The target was a bacterial acyl carrier protein: MFEKLKDMICEYVEVDKNAVTENSRFVEDLGFTSYDFMSMIGELEDTYDIEVEERQAAEIRTVGEAVRYIESLQD

The starting binder was an antibody Fv: VH: QVQLVQSGAEVKKPGASVKVSCKASGYTFTDYIMHWVRQAPGQGLEWMGRINPDIGGTKYAPRLQDRVTMTRDTSTSTVYMELSSLRSEDTAVYYCARNDYRPEPDYWGQGTTVTVSS VL: DVVMTQSPLSLPVTLGQPASISCKSSQSLLRSSGNTKLHWFQQRPGQSPRRLIYKVSNRVSGVPDRFSGSGSGTDFTLKISRVEAEDVGVYYCMQSRKRPHTFGQGTRLEIK

Predicted structure:
Amino acid sequence: MFEKLKDMICEYVEVDKNAVTENSRFVEDLGFTSYDFMSMIGELEDTYDIEVEERQAAEIRTVGEAVRYIESLQD
Amino acid sequence: QVQLVQSGAEVKKPGASVKVSCKASGYTFTDYIMHWVRQAPGQGLEWMGRINPDIGGTKYAPRLQDRVTMTRDTSTSTVYMELSSLRSEDTAVYYCARNDYRPEPDYWGQGTTVTVSS
Amino acid sequence: DVVMTQSPLSLPVTLGQPASISCKSSQSLLRSSGNTKLHWFQQRPGQSPRRLIYKVSNRVSGVPDRFSGSGSGTDFTLKISRVEAEDVGVYYCMQSRKRPHTFGQGTRLEIK
């Protein structure tokens, strides 16, 4: 999961994949716009066949938080 | 180079079970959801369910939920679909498919024909 | 379940002429992410299906640009600008907005 998410992040922003950690923040550290984040969420919904709740998505700040939330929806 | 290779055709009697395998190669098996789709003779496509091979989590079509089980073996990069209490209406070609909604192509197994007859 | 209705179900076309296939869903396929979860598949005779178009209008890599998709909400269209012999087959729309994922009945495209 984490490695796949890092690949996806690099499609939206110019960052070194190997510098991305679970503590990396999408906006402050990686430079995501709101548009980038919502676009990535839509791709994750497709990739993992999940429905991401808008309210829950709004609480995600770090890559680690995203991984844990996405994994919880695949039970 | 991505390949999904399915097990061979099966002939079963009503009430039996069938287990179809789908062996994946050419990519990181645990990174992608695997779907199962079937097609009755001369009919359209029916989604049966999907498995996340990383965690083993499954979601099934409600019509089939009581009879279908999907599993995987990460050591052999293989997913399995088992359908129990077979009926003649279950006669179909069964496909595994790696679903990716990015611009890359999707990948489908070659299909496994399951025939249920008296 | 979301019902997907295609028309026509049979589509004879003269080589080199355009073709158009309609798909209607029983409910909106739009997600809060802004994505509309409508996709088009092609199944050539004797082959497994393959995806042509994802999320309404995005061509899968390697799909010729004579294929295009459009639509929104519940109404969608697949167009082939100039039909070629290799386009013979059955075309399905499919929604992934809700489980179970559901397909249209299929449209059989033939050269007349």

The site centred on an acidic helix carrying E43, E45, D46 and Y48, and the following loop from D49 to V52. The light chain met it with basic side chains, while the heavy chain covered Y48 and reached Q74. Both converged on D49.

Binder residues are prefixed H: (heavy) or L: (light) and numbered sequentially along each chain; target residues have no prefix. All structures and binding outcomes here were computed, not measured. Each variant was built on and compared with the template, the best design up to that point.

## Variant 1

L:S33N/L:H101R changed a serine that grazed M38, G42 and E45, and a histidine hydrogen-bonded to D49. Predicted binding was essentially unchanged, and the template stayed. L:N33 rested on M38, while L:R101 only brushed D46 and D49. The pose shifted, and new heavy-chain salt bridges to D75 may have offset the lost bonds.

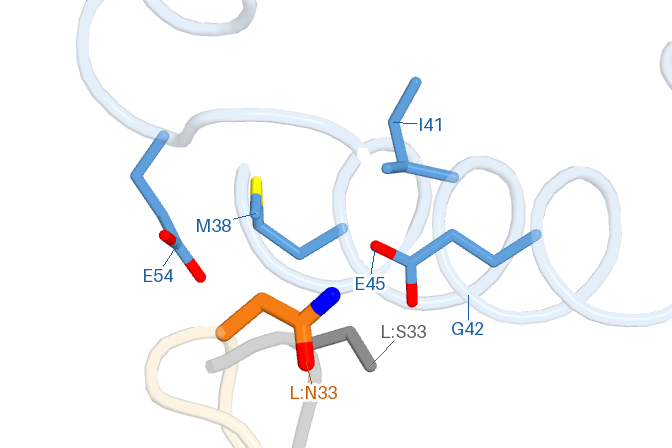
L:S33N is shown near M38, G42 and E45, with the old side chain gray, the new one orange and target residues blue. Each close-up shows one of several predicted models, with close polar atoms joined by dashes; a bond that most other predictions lack is treated as absent in the text.

## Variant 2

H:I33 lay against Y48, and L:N35 skimmed G42. With H:I33L/L:N35L, predicted binding was about the same, and neither mutation was kept. The leucines spread onto T47, D49 and S39, but this extra contact apparently brought little net benefit.

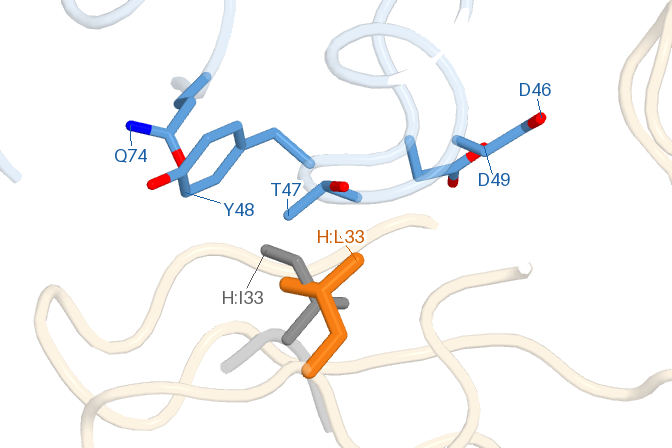
H:I33L is shown beside T47, Y48 and D49.

## Variant 3

H:N52Y/L:R97N replaced a hydrogen-bond partner of Q74 and a salt-bridge partner of E51. The variant was a poorer predicted binder. No reliable complex emerged, so crowding by tyrosine and loss of positive charge remained only possible explanations.

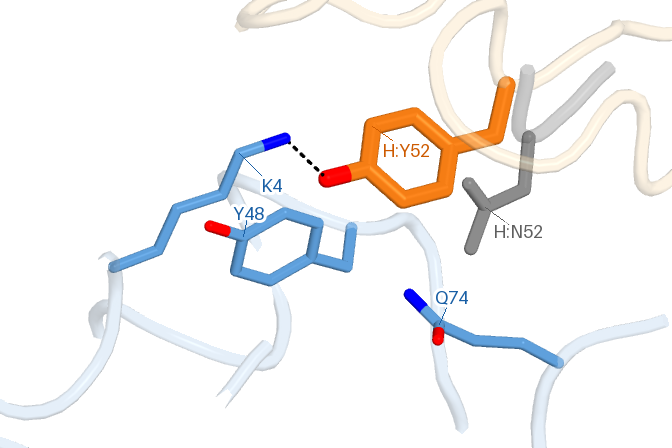
H:N52Y is shown with K4, Y48 and Q74.

## Variant 4

L:R97K exchanged the CDR-L3 arginine paired with E51 for another basic residue. Predicted binding improved, and this became the template. The lysine hardly reached E51, but the backbone of L:R99 gained a hydrogen bond to it. The smaller side chain may have let the loop settle while preserving its charge.

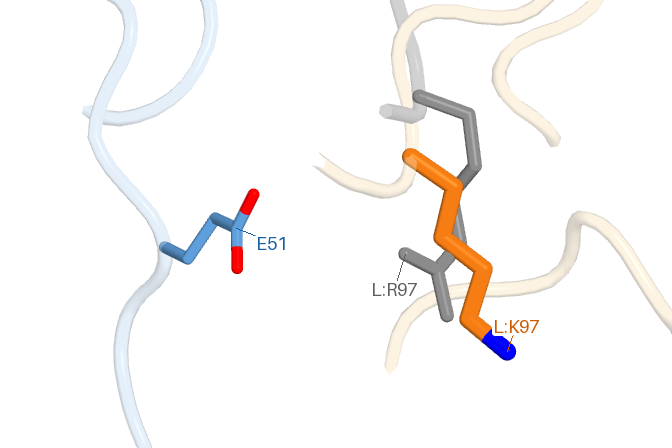
L:R97K is shown beside E51.

## Variant 5

H:G57Y/L:R31Y altered a glycine at the fringe of Q74 and D75, and an arginine that paired with E45, lay against E51 and bonded to the V52 backbone. Predicted binding was sharply reduced. The Fv could not be placed confidently; added bulk, lost charge or both could have been responsible.

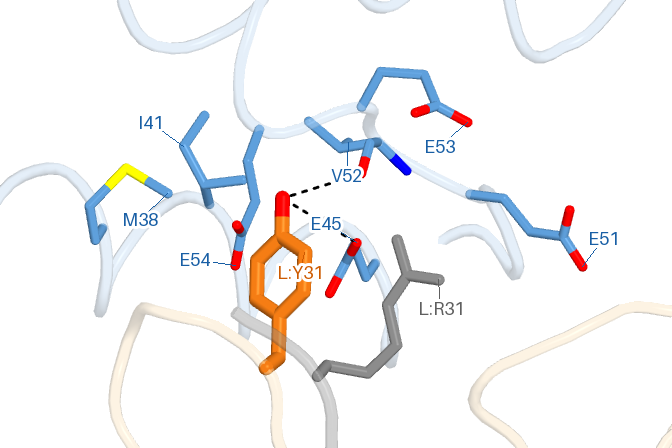
L:R31Y is shown among E45, E51 and V52.

## Variant 6

In the template, H:N52 lightly touched Y48 and Q74, and L:K37 formed salt bridges with E45 and D46. H:N52L/L:K37H reduced predicted binding. The leucine packed against Y48 and Q74, but histidine offered only a hydrogen bond to D46. Losing the salt bridges, along with hydrogen bonds to the target loop, probably outweighed the packing.

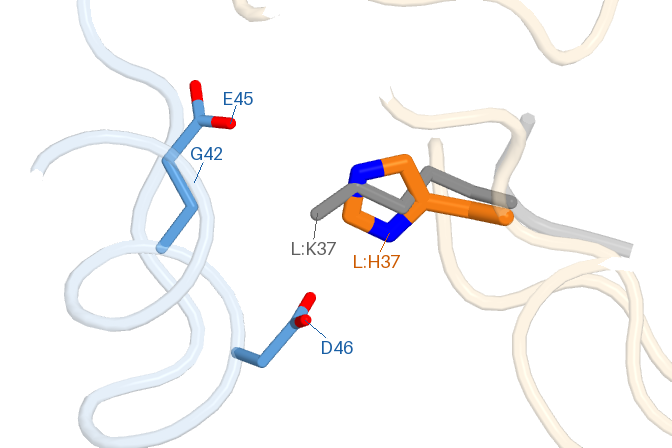
L:K37H is shown with G42, E45 and D46.

## Variant 7

H:R50Y/L:R31W put aromatics in place of two arginines, the first holding D49 by side chain and backbone, the second engaging E45, E51 and V52. The result was a much poorer predicted binder. It had no dependable pose, plausibly because both acidic patches lost a charged partner at once.

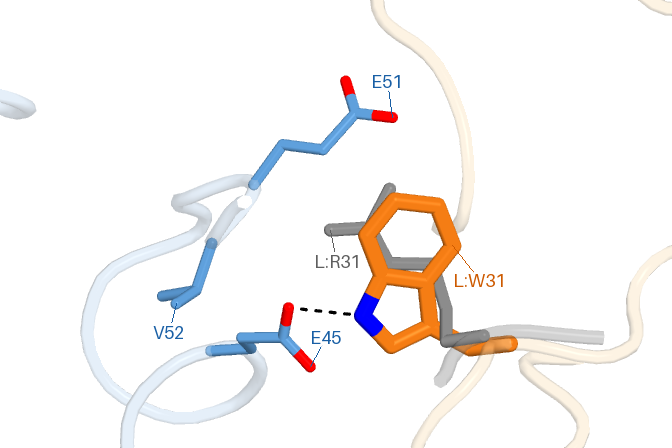
L:R31W is shown near E45, E51 and V52.

## Variant 8

H:I33Y enlarged the CDR-H1 residue resting on Y48. Predicted binding was reduced. Tyrosine kept that contact and hydrogen-bonded to Q74, but the Fv moved: H:R50 lost its packing and backbone bond with D49, and H:D54 its salt bridge with K4. The ring seemed too large for the original arrangement.

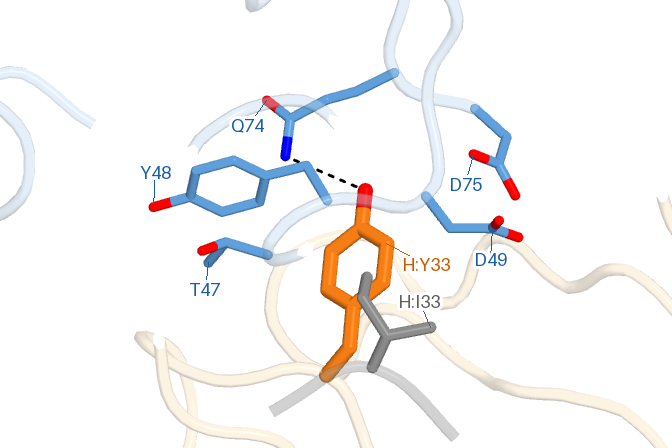
H:I33Y is shown with Y48, D49 and Q74.

## Variant 9

L:K37E/L:H101R reversed the charge facing E45 and D46 and replaced the histidine bonded to D49. Predicted binding fell, and no convincing pose was found. Since L:H101R had been tolerated in variant 1, repulsion between the glutamate and the acidic helix was the likelier cause.

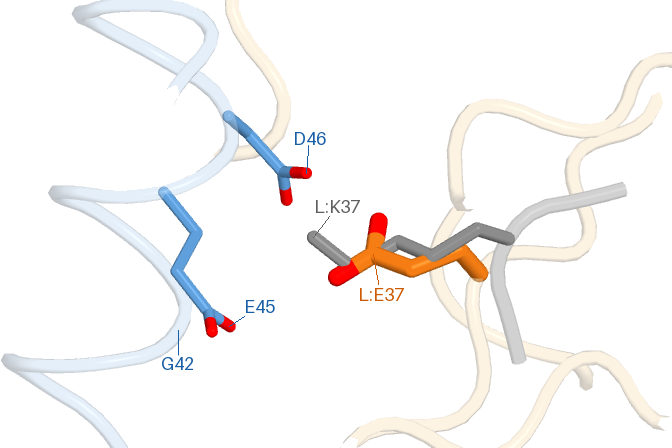
L:K37E is shown beside E45 and D46.

## Variant 10

H:H35 sat against D49, while L:K98 made only glancing contact with E51. H:H35N/L:K98A gave a poorer predicted binder. Neither shorter residue consistently touched the target, and hydrogen bonds to E51 and the V52 backbone disappeared, suggesting a looser fit around the loop.

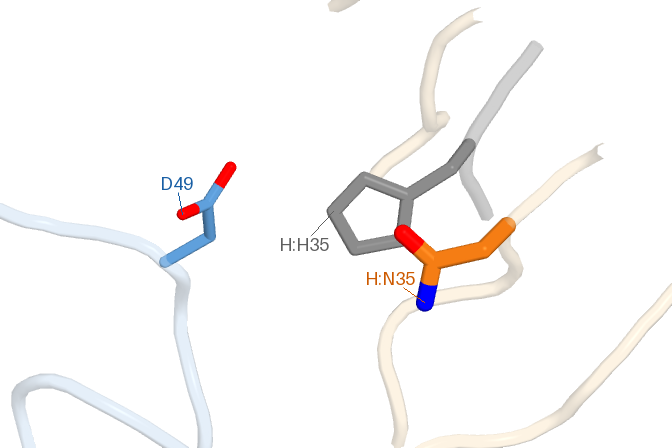
H:H35N is shown with D49.

## Variant 11

H:I55T put a smaller, polar residue where isoleucine leaned on Q74. It left predicted binding about unchanged and was not retained. Threonine scarcely met Q74, so that packing probably contributed little, though a new bond from L:K37 to the G42 backbone may have compensated.

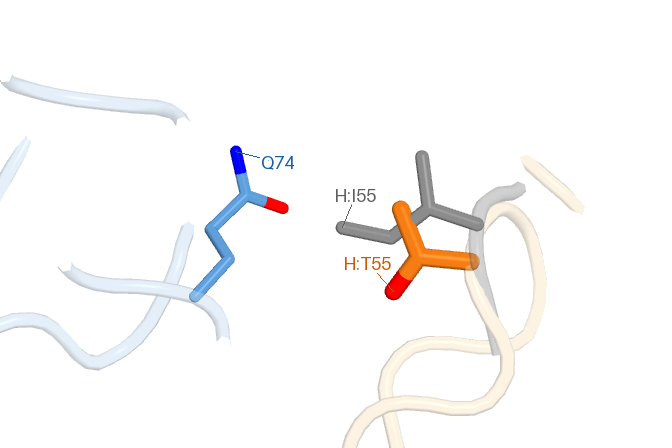
H:I55T is shown next to Q74.

## Variant 12

H:G57H/H:D100R changed two marginal contacts, the glycine by Q74 and D75 and the aspartate by D46. Predicted binding was reduced. Yet histidine packed against Q74 and D75 and bonded to the Q74 backbone, and arginine reached T47. These contacts did not explain the result.

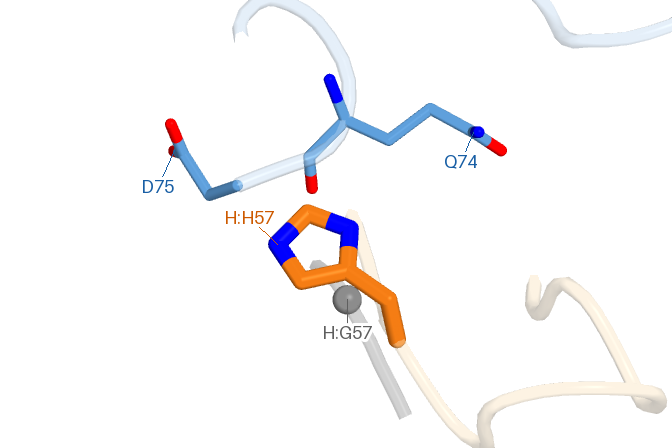
H:G57H is shown beside Q74 and D75.

## Variant 13

H:G57A/L:R99H added a methyl group to the same glycine and replaced an arginine that formed a salt bridge with D49 and lay along E51. Predicted binding improved greatly, and both mutations entered the template. Alanine fitted against Q74 and D75, and H:R50 gained a bond to the Q74 backbone. Histidine preserved the arginine's backbone-mediated bonds and hydrogen-bonded to both the D49 and E51 side chains. A closer fit probably outweighed the lost salt bridge, although neither mutation was tested alone.

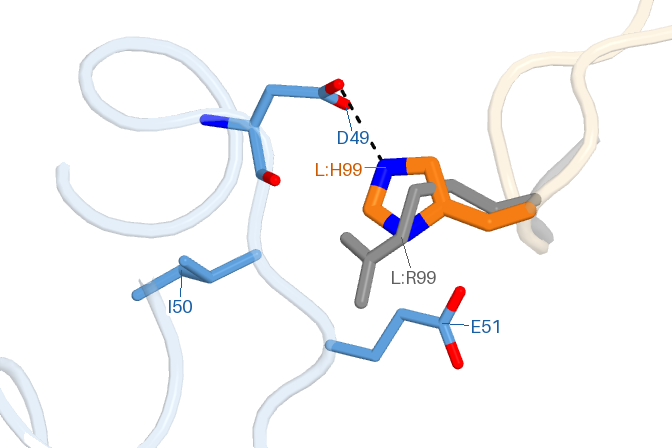
L:R99H is shown with D49, I50 and E51.

## Variant 14

H:A57N/H:T58Q altered the alanine against Q74 and D75 and its neighbour, whose backbone bonded to D75. This was a poorer predicted binder. Asparagine bonded to the Q74 backbone while H:R50 lost its bond there, and glutamine made no lasting contact. Disturbing the fit around Q74 and D75 was the likely cost.

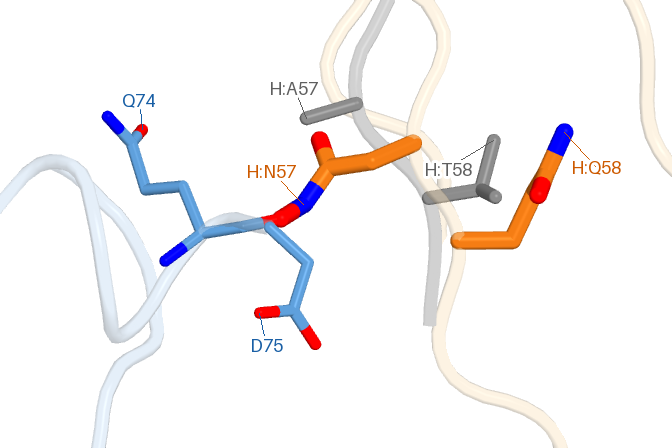
H:A57N/H:T58Q is shown near Q74 and D75.

## Variant 15

L:R31Y, this time alone, replaced the arginine contacting E45, E51 and V52. Predicted binding was reduced. Tyrosine kept the V52 backbone bond and packed against E45, but a neutral hydrogen bond replaced the salt bridge and the E51 packing was lost. Charge probably mattered here, consistent with variants 5 and 7.

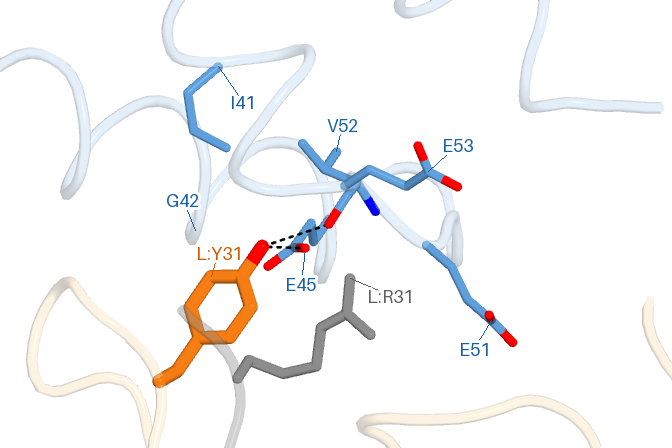
L:R31Y is shown with E45, E51 and V52.

## Variant 16

In CDR-H3, H:D100 grazed D46, while H:R102 paired with E43 and hydrogen-bonded to T47. H:D100S/H:R102K made a better predicted binder and became the template. Serine had no stable target contact and lysine only skirted E43, but H:N99 now bonded to the D46 backbone and H:Y101 to T47. Removing a negative charge may have eased the loop's approach to the acidic helix, though the two mutations were not separated.

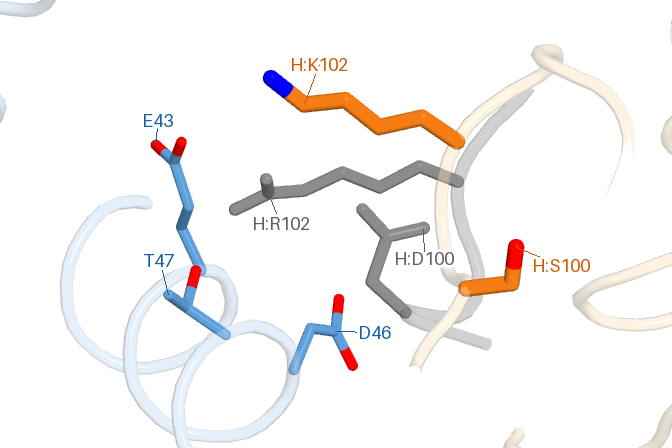
H:D100S/H:R102K is shown near E43, D46 and T47.

## The resulting design

Variant 16 was the best overall, a far better predicted binder than the start, with a confidently modelled interface. It carried H:G57A/H:D100S/H:R102K and L:R97K/L:R99H.

Its sequence was: VH: QVQLVQSGAEVKKPGASVKVSCKASGYTFTDYIMHWVRQAPGQGLEWMGRINPDIGATKYAPRLQDRVTMTRDTSTSTVYMELSSLRSEDTAVYYCARNSYKPEPDYWGQGTTVTVSS VL: DVVMTQSPLSLPVTLGQPASISCKSSQSLLRSSGNTKLHWFQQRPGQSPRRLIYKVSNRVSGVPDRFSGSGSGTDFTLKISRVEAEDVGVYYCMQSKKHPHTFGQGTRLEIK

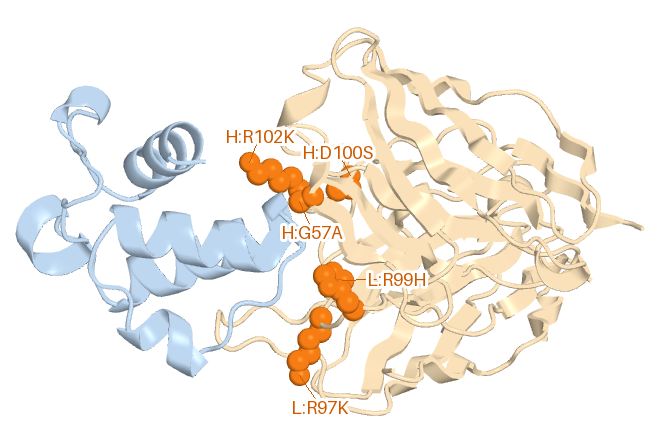
The whole complex is shown with the target pale blue, the binder pale orange and side chains differing from the start as orange spheres.

## What the predictions favored

The predictions favored positive charge facing E45 and D46, supplied by L:R31, L:K37 and L:K55, and an enclosure for D49 formed by H:R50, H:H35, L:H99 and L:H101. Around this core, H:I33 covered Y48, H:Y101 lay on D46 and T47, CDR-H2 met Q74 and D75, and H:D31 and H:D54 paired with K4.

Not every target acid needed a salt bridge. Each improvement in predicted binding gave up an arginine, for lysine at L:97 or H:102 or histidine at L:99, and gained hydrogen bonds nearby. Modest side chains suited several positions: isoleucine or leucine at H:33 and, judging from paired mutations, alanine at H:57 and serine at H:100.

The predictions argued most directly against tyrosine at L:31 or H:33. Paired mutations also cautioned against removing the charge at L:37 or H:50, replacing H:N52 or H:H35, and going larger than alanine at H:57. Extra packing generally did not pay when it came at the expense of bonds to the acidic helix and the D49 loop.